# Mutations in a nanobody against an MtnX-like phosphatase

The target was an MtnX-like HAD-IB family phosphatase from Alicyclobacillaceae.

Target sequence: MNAPVSILCDFDGTISIRDMVAAVSLEFAPQGSRALIESIQRQDMTVRDGVTQMFRLIPADKYPDMVRYARERTVLRPGVFALIDYAMKNSWKFSVVSGGFDFFVRPALMPVASFIDIYCNRVRARDGFLDVVWPYGCDDECNGGCGLCKPAILRKNRAAGYKVVVIGDGITDLKSARLADYVFARGILADRLKDEGISHTTFETFHDIIREWSSSEAEVHQYVG

Starting nanobody, numbered sequentially rather than by an antibody scheme: QVQLQESGGGLVQAGDSLRLSCAASGRTASRLNMGWFRQAPGKEREFVAGIFLNDGSTHYADFVKGRFTISRDNVKNTVYLQMNSLKPEDTAVYYCAAQNPLFIHFREEDIAYWGQGTQVTVSS

Here is the predicted structure of the unmutated complex.
């Protein structure tokens, strides 16, 4: 009687140690990115609008340098591949759900790409500069402006009969965390969930998640008759 | 495994108070989220109140907010439901429920262990 499990895992600040969108923007458009990042943080500007404006400051011919920079600077949090392996052994679905971009998300996940789903945004050239393609917009129940609607993806998984796990660290995970069946949180997400009185489990590495889950299975004996 | 034993049910008058207890026993009983559901005759079982292991937070169904309080004694491994200002509509069998501590909601399909239930009858 076990419902199937689907994991929706954030990339920036969760799988990657750093926020790679911010890192790339500050490296390749330093003269405009700081103000835009601050405007996003103050909620004077949506994430979608701010990231679009930051990338539009970057000449398109810098794209190969950006890809190289991001590849060299993306450091993965310990245990992510172990967690994906753990999910596969339990016949769980694992999805990376990222407001970040294919040019750094996909290379980092290449060793496991055939076992997971990846939701992320794309970059294109337009008028000599970079532009953003946003393929995962909001559904009817969300008006977030975050650039990739995590609650919409969550709702689709729940409608398909999954129990949903949200793993994240940032404010863009908060709406999904409220709707999830299970939440593993770090950073700002954990702080906000605590302030709101929403139950969650904290973690530092993905090995912690495996440990917590394994312990919870030992606490609950499930009989399938 | 885990066994849940309710007590404290009975017959009371409208406006009275009643306290239900649920003692949990078994090897892992202290490591579960715990709560209460109820079922009136001919009706579906419905969530009443729950308390989460991870942070001690409590959740209540809308129909009982302000009248009922859930609490937990970790030494006795016992969960209490203090029911004040009881109404005839509160008449039901009350079930203790326990679930995997990682869940962040109390849904009937997610409950791993049920008590046998204790009858609460509120006469007008």
């Amino acid at each position: 009687m076990n419902a199937p499990v689907s994991i929706l895992c954030d990339f920036d600040g969760t799988i990657s140690i750093r926020d790679m969108v911010a890192a790339v923007s500050l490296e390749f458009a330093p003269q405009g990115s700081r103000a835009l990042i601050e405007s996003i943080q103050r909620q004077d500007m949506t994430v979608r609008d701010g990231v679009t404006q930051m990338f539009r400051l970057i000449p398109a011919d810098k794209y190969p340098d950006m890809v190289r920079y991001a590849r060299e600077r993306t450091v993965l949090r310990p245990g992510v591949f172990a967690l994906i392996d753990y999910a596969m052994k339990n016949s769980w679905k694992f999805s990376v759900v990222s407001g970040g971009f294919d040019f750094f998300v996909r290379p980092a996940l290449m060793p496991v790409a055939s076992f997971i789903d990846i939701y992320c945004n794309r970059v294109r050239a337009r008028d000599g500069f970079l532009d953003v393609v946003w393929p995962y917009g909001c559904d009817d129940e969300c008006n977030g402006g975050c650039g990739l609607c995590k609650p919409a993806i969550l709702r689709k998984n729940r409608a398909a009969g999954y129990k949903v796990v949200v793993i994240g660290d940032g404010i863009t995970d908060l709406k999904s965390a409220r709707l999830a069946d299970y939440v593993f949180a770090r950073g700002i997400l954990a702080d906000r969930l605590k302030d709101e009185g929403i139950s969650h489990t904290t973690f530092e590495t993905f090995h912690d998640i495996i440990r917590e889950w394994s312990s919870s299975e030992a606490e609950v004996h499930q009989y399938v008759g | 495994q885990v066994q849940l034993q309710e007590s404290g049910g009975g017959l009371v008058q409208a406006g009275d108070s009643l306290r239900l207890s649920c003692a949990a026993s078994g090897r892992t009983a202290s490591r579960l989220n715990m709560g209460w559901f109820r079922q009136a005759p001919g009706k579906e079982r419905e969530f009443v109140a729950g308390i989460f292991l991870n942070d001690g937070s409590t959740h209540y169904a809308d129909f009982v907010k302000g009248r009922f309080t859930i609490s937990r004694d970790n030494v006795k491994n016992t969960v209490y439901l203090q029911m004040n200002s009881l109404k005839p509509e509160d008449t039901a069998v009350y079930y203790c429920a326990a679930q995997n501590p990682l869940f962040i909601h109390f849904r009937e399909e997610d409950i791993a262990y049920w008590g046998q239930g204790t009858q609460v009858t509120v006469s007008s």

All structures and binding outcomes described here were predicted by computer, and none was measured.

1. The first mutant carried Asn54Lys in the nanobody's CDR2, where the asparagine had hydrogen-bonded to target Thr201. Predicted affinity was higher than for the starting design, and this mutant became the template, the design on which further mutations were made. Lys54 gave up the hydrogen bond and formed a salt bridge with Glu212, on a target helix. The longer, positively charged side chain probably helped by reaching a carboxylate that asparagine had left unused.

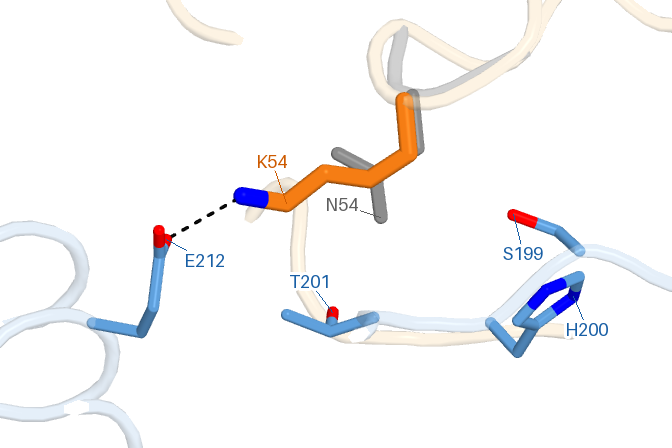
Asn54Lys beside target Thr201 and Glu212, with the old side chain in gray, the new one in orange and target residues in blue. In every panel, a dashed line is a polar contact in that particular model; the text counts only contacts that most of the models share.

2. Phe52Ile, also in CDR2, replaced a ring that had rested against Ser199 in a target loop. The mutant had far lower predicted affinity than the template and was set aside. It could not be placed reliably on the target, so there were no new contacts to interpret. A shorter, β-branched side chain may have been unable to cover the surface that the flat ring did.

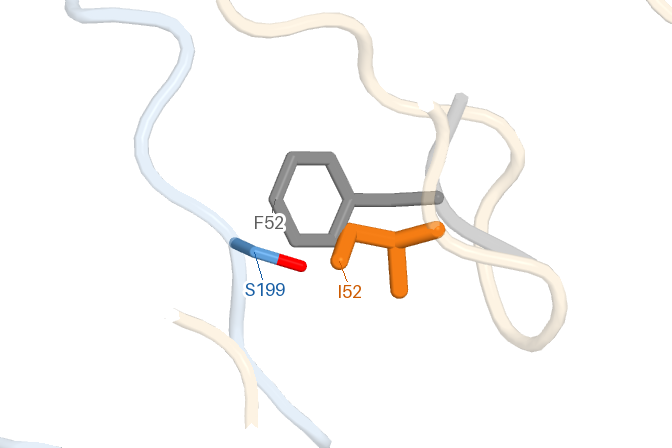
Phe52Ile with target Ser199.

3. In CDR3, Arg107Tyr changed a residue that formed a salt bridge with target Asp181 but also lay near the positive charge of target Arg158. Predicted affinity came out lower, so the arginine stayed. Tyrosine only grazed the target's Arg158, Lys163 and Asp181. The salt bridge was apparently worth more than any relief from repulsion.

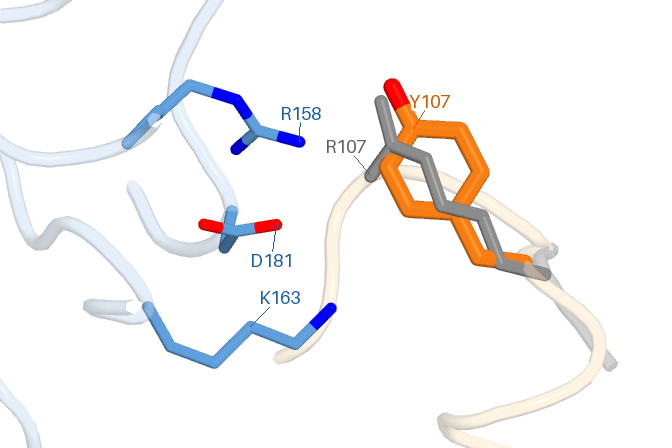
Arg107Tyr among target Arg158, Lys163 and Asp181.

4. Ile104Leu exchanged one isomer for another in CDR3. The isoleucine side chain had nestled against target Ala180, Val183 and Ser199, while its backbone hydrogen-bonded to that of target Asp181. With leucine, predicted affinity was far lower, and the template kept Ile104. No trustworthy binding geometry emerged, which left the cause uncertain. Isoleucine's β-branch favors an extended main chain, so moving the branch may have disturbed both the packing and the backbone pairing.

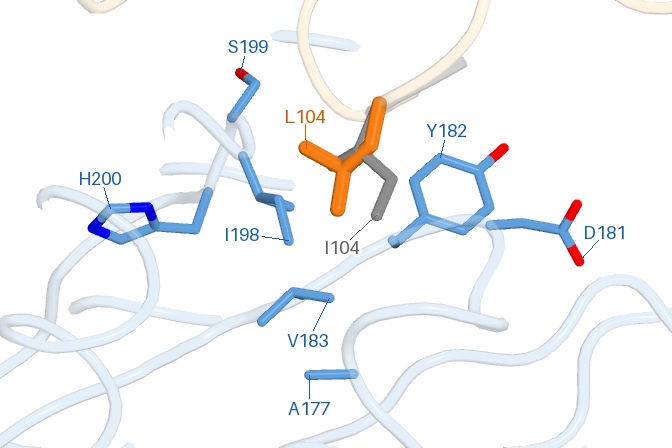
Ile104Leu laid onto the template's pose, near target Asp181, Tyr182, Val183 and Ser199.

5. The CDR1 mutation Thr28Glu replaced a threonine that touched target Glu219 and hydrogen-bonded to its backbone. Predicted affinity was essentially unchanged, and the mutation was not carried forward. Glu28 made no persistent contact with the target. Since the threonine's interactions could be lost without evident cost, they probably contributed little.

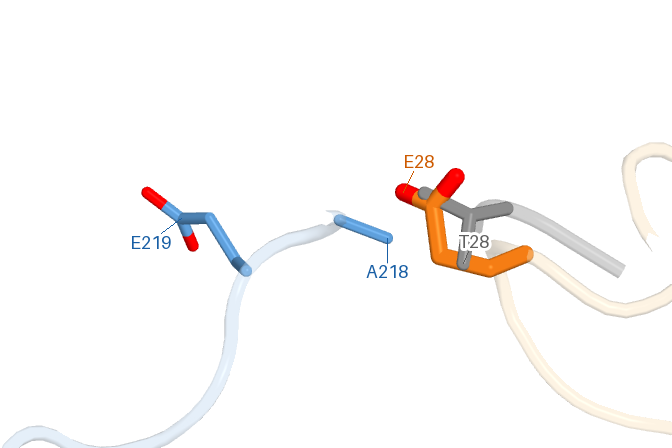
Thr28Glu next to target Ala218 and Glu219.

6. Leu102Ile altered a CDR3 side chain that lay against the target's Tyr182, Phe184, Thr201, Trp213 and Ser216. The result was a far lower predicted affinity, and leucine was retained. The modelled complex was too uncertain to show what isoleucine touched. This largely aromatic patch may require leucine's particular shape, since branching nearer the backbone could crowd its edge while filling it less well.

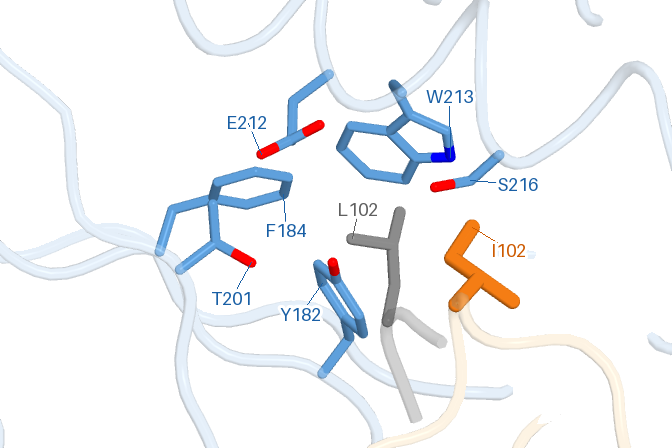
Leu102Ile with target Tyr182, Phe184, Thr201, Glu212, Trp213 and Ser216.

7. Further along CDR3, Asp110Pro replaced an aspartate that paired with Lys163 on a target strand and sat close to the similarly charged target Asp181. Predicted affinity fell far below the template's, and the mutant was dropped. It had no dependable position on the target. Losing the charge that paired with Lys163 was one plausible cause, and proline's constrained backbone may also have distorted the loop.

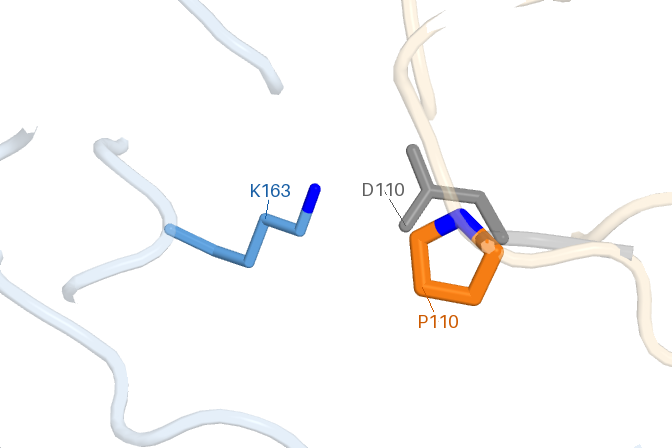
Asp110Pro superimposed on the template's pose, with target Lys163.

8. Phe103Ser put a small polar residue in CDR3 where the ring had lain against target Asp181 and Tyr182. This mutant's predicted affinity was far lower, leaving the template as it was. Serine made only glancing contact with those residues and target Ser199. Elsewhere, nanobody His105 lost its hydrogen bond to the backbone of target Arg178, and nanobody Glu109 lost its salt bridge to target Lys163. Nonpolar bulk at position 103 seemed to help seat the rest of the loop.

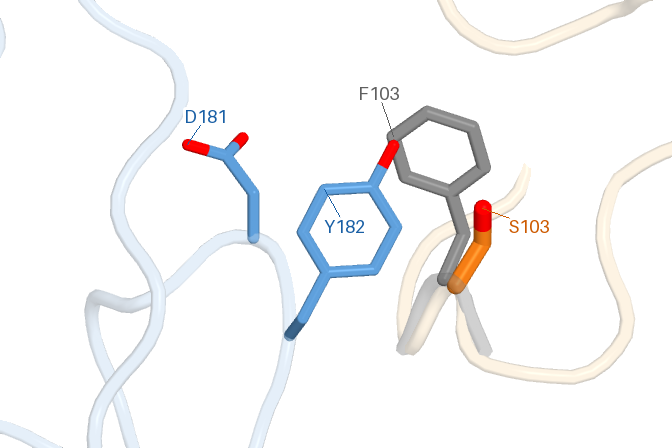
Phe103Ser beside target Asp181 and Tyr182.

9. Asp110His returned to the CDR3 aspartate that bridged to target Lys163 near target Asp181. Histidine gave a much lower predicted affinity and was not kept. It touched and hydrogen-bonded to Asp181, and nanobody Phe103 gained a contact with Lys163. However, the salt bridge from position 110 was gone, as was the one from neighboring Glu109. The new contacts evidently could not replace charge pairing with Lys163, a reading that also fitted the proline mutant.

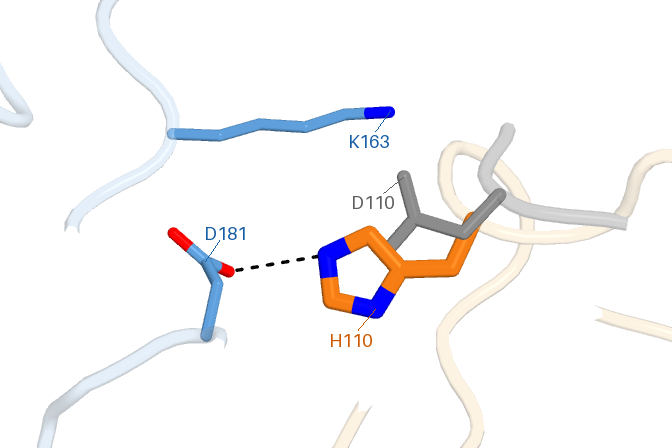
Asp110His with target Lys163 and Asp181.

10. In CDR1, Arg31Lys changed a residue that both leaned on target Glu219 and formed a salt bridge with it. There was no appreciable change in predicted affinity, and Arg31 remained. Lysine still lay against Glu219, although without the salt bridge. That ion pair probably added little, or a positive charge nearby was enough.

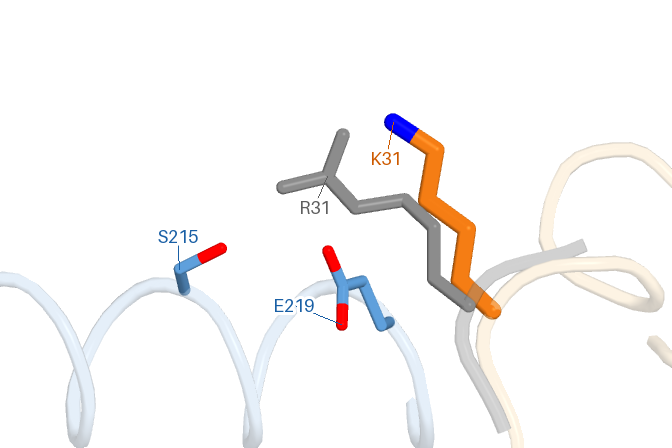
Arg31Lys near target Ser215 and Glu219.

11. Phe103Leu placed an aliphatic side chain where the CDR3 ring met target Asp181 and Tyr182. Predicted affinity was higher, and this mutant, which also carried Lys54, became the template. Leucine kept the same partners, while nanobody Leu32 gained a contact with target Val220. An aromatic ring was therefore unnecessary. The local contacts did not explain the gain, though a somewhat smaller hydrophobic residue may have let the nanobody settle more closely.

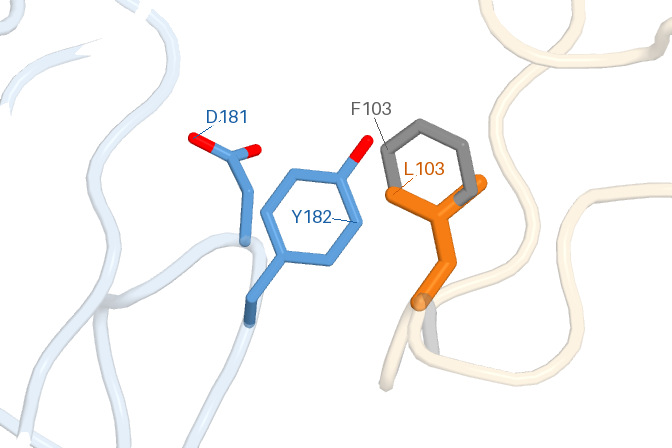
Phe103Leu alongside target Asp181 and Tyr182.

12. Leu103Gly removed the new template's side chain from its place against target Asp181 and Tyr182. Predicted affinity dropped sharply, so Leu103 stayed. Glycine scarcely reached those residues or target Ser199. Nanobody Leu32 also came away from target Glu219 and Val220, and nanobody Glu109 lost its bridge to target Lys163. As with serine, the effects spread beyond the mutated site, suggesting that a substantial hydrophobic side chain here supported other parts of the interface.

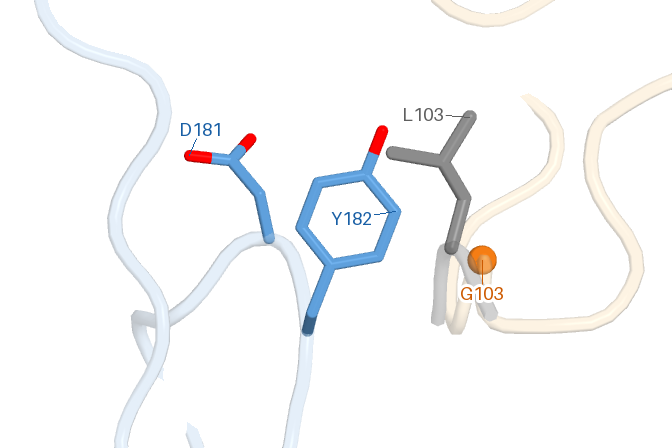
Leu103Gly with target Asp181 and Tyr182.

13. Glu109Tyr substituted a neutral aromatic residue for the CDR3 glutamate paired with target Lys163. The mutation left predicted affinity far lower and was discarded. Tyrosine rested against the lysine but could not form a salt bridge. In CDR1, Thr28 regained its packing and hydrogen bond with target Glu219, which the current template lacked, while Leu32 lost target Val220. The missing negative charge was the likeliest cause, as at position 110.

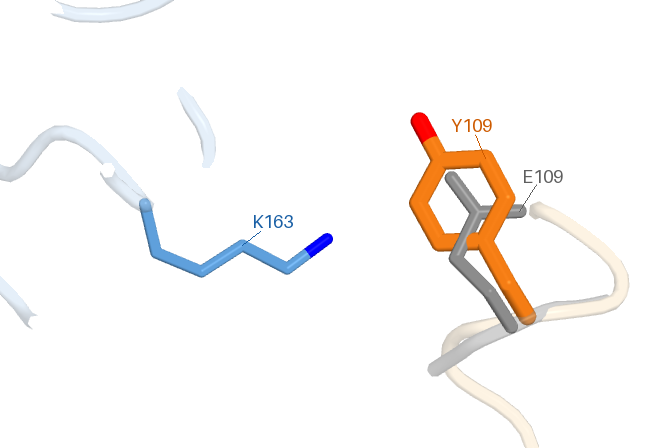
Glu109Tyr next to target Lys163.

14. Leu32Ile moved the branch point of a CDR1 side chain in contact with Glu219 and Val220, on a helical stretch of the target. Predicted affinity was lower than the template's, and leucine was kept. Isoleucine held no lasting contact with the target, and nanobody Tyr113 lost its hydrogen bond to the backbone of Val220. Leucine probably carried its bulk far enough from the main chain to meet the helix, whereas isoleucine did not.

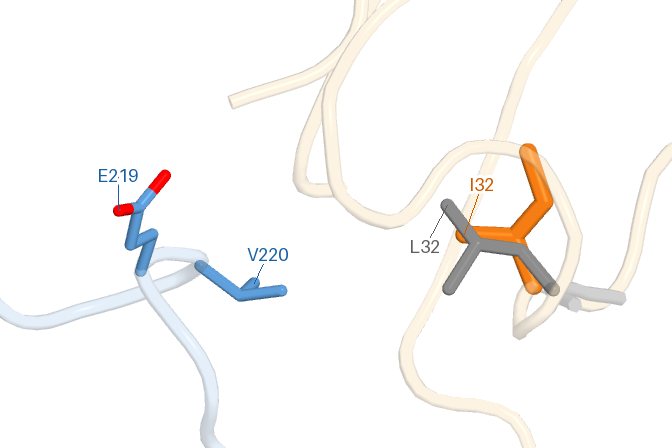
Leu32Ile near target Glu219 and Val220.

15. Ala112Val enlarged a CDR3 residue that had only brushed target Val220. Predicted affinity stayed about the same, and the template kept alanine. Valine did pack against Val220, but the added contact was apparently too modest to matter.

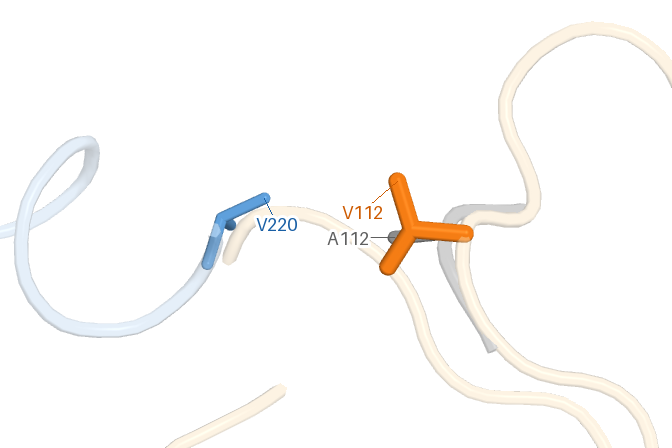
Ala112Val beside target Val220.

The best design overall was mutant 11, which combined Asn54Lys and Phe103Leu. Its predicted affinity was far higher than that of the starting nanobody, and its interface was modelled with confidence.

Final sequence: QVQLQESGGGLVQAGDSLRLSCAASGRTASRLNMGWFRQAPGKEREFVAGIFLKDGSTHYADFVKGRFTISRDNVKNTVYLQMNSLKPEDTAVYYCAAQNPLLIHFREEDIAYWGQGTQVTVSS

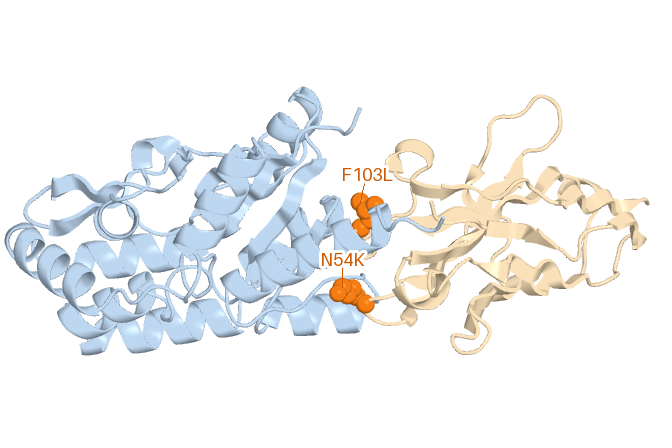
The whole final complex, with the target in pale blue, the nanobody in pale orange and the Asn54Lys and Phe103Leu side chains as orange spheres.

Against this target, the predictions favored a closely fitted hydrophobic stretch in CDR3. Nanobody Leu102 lay against target Tyr182 and Trp213, and nanobody Ile104 packed beside target Val183 while pairing its backbone with target Asp181. Between them, position 103 needed nonpolar bulk, with leucine preferred to phenylalanine. Outside CDR3, the predictions favored Phe52 against target Ser199 and Leu32 against target Glu219 and Val220.

They also favored complementary charges around that core: acidic residues at nanobody positions 109 and 110 for target Lys163, arginine at 107 for target Asp181, and lysine at 54 for target Glu212. Nanobody positions 28, 31 and 112 each tolerated the substitution tried but gained nothing from it. The changes to avoid, by these predictions, were swapping leucine and isoleucine at 32, 102 or 104, trading the ring at 52 for isoleucine, shrinking 103 to serine or glycine, and removing the CDR3 charges that faced the target's Lys163 and Asp181.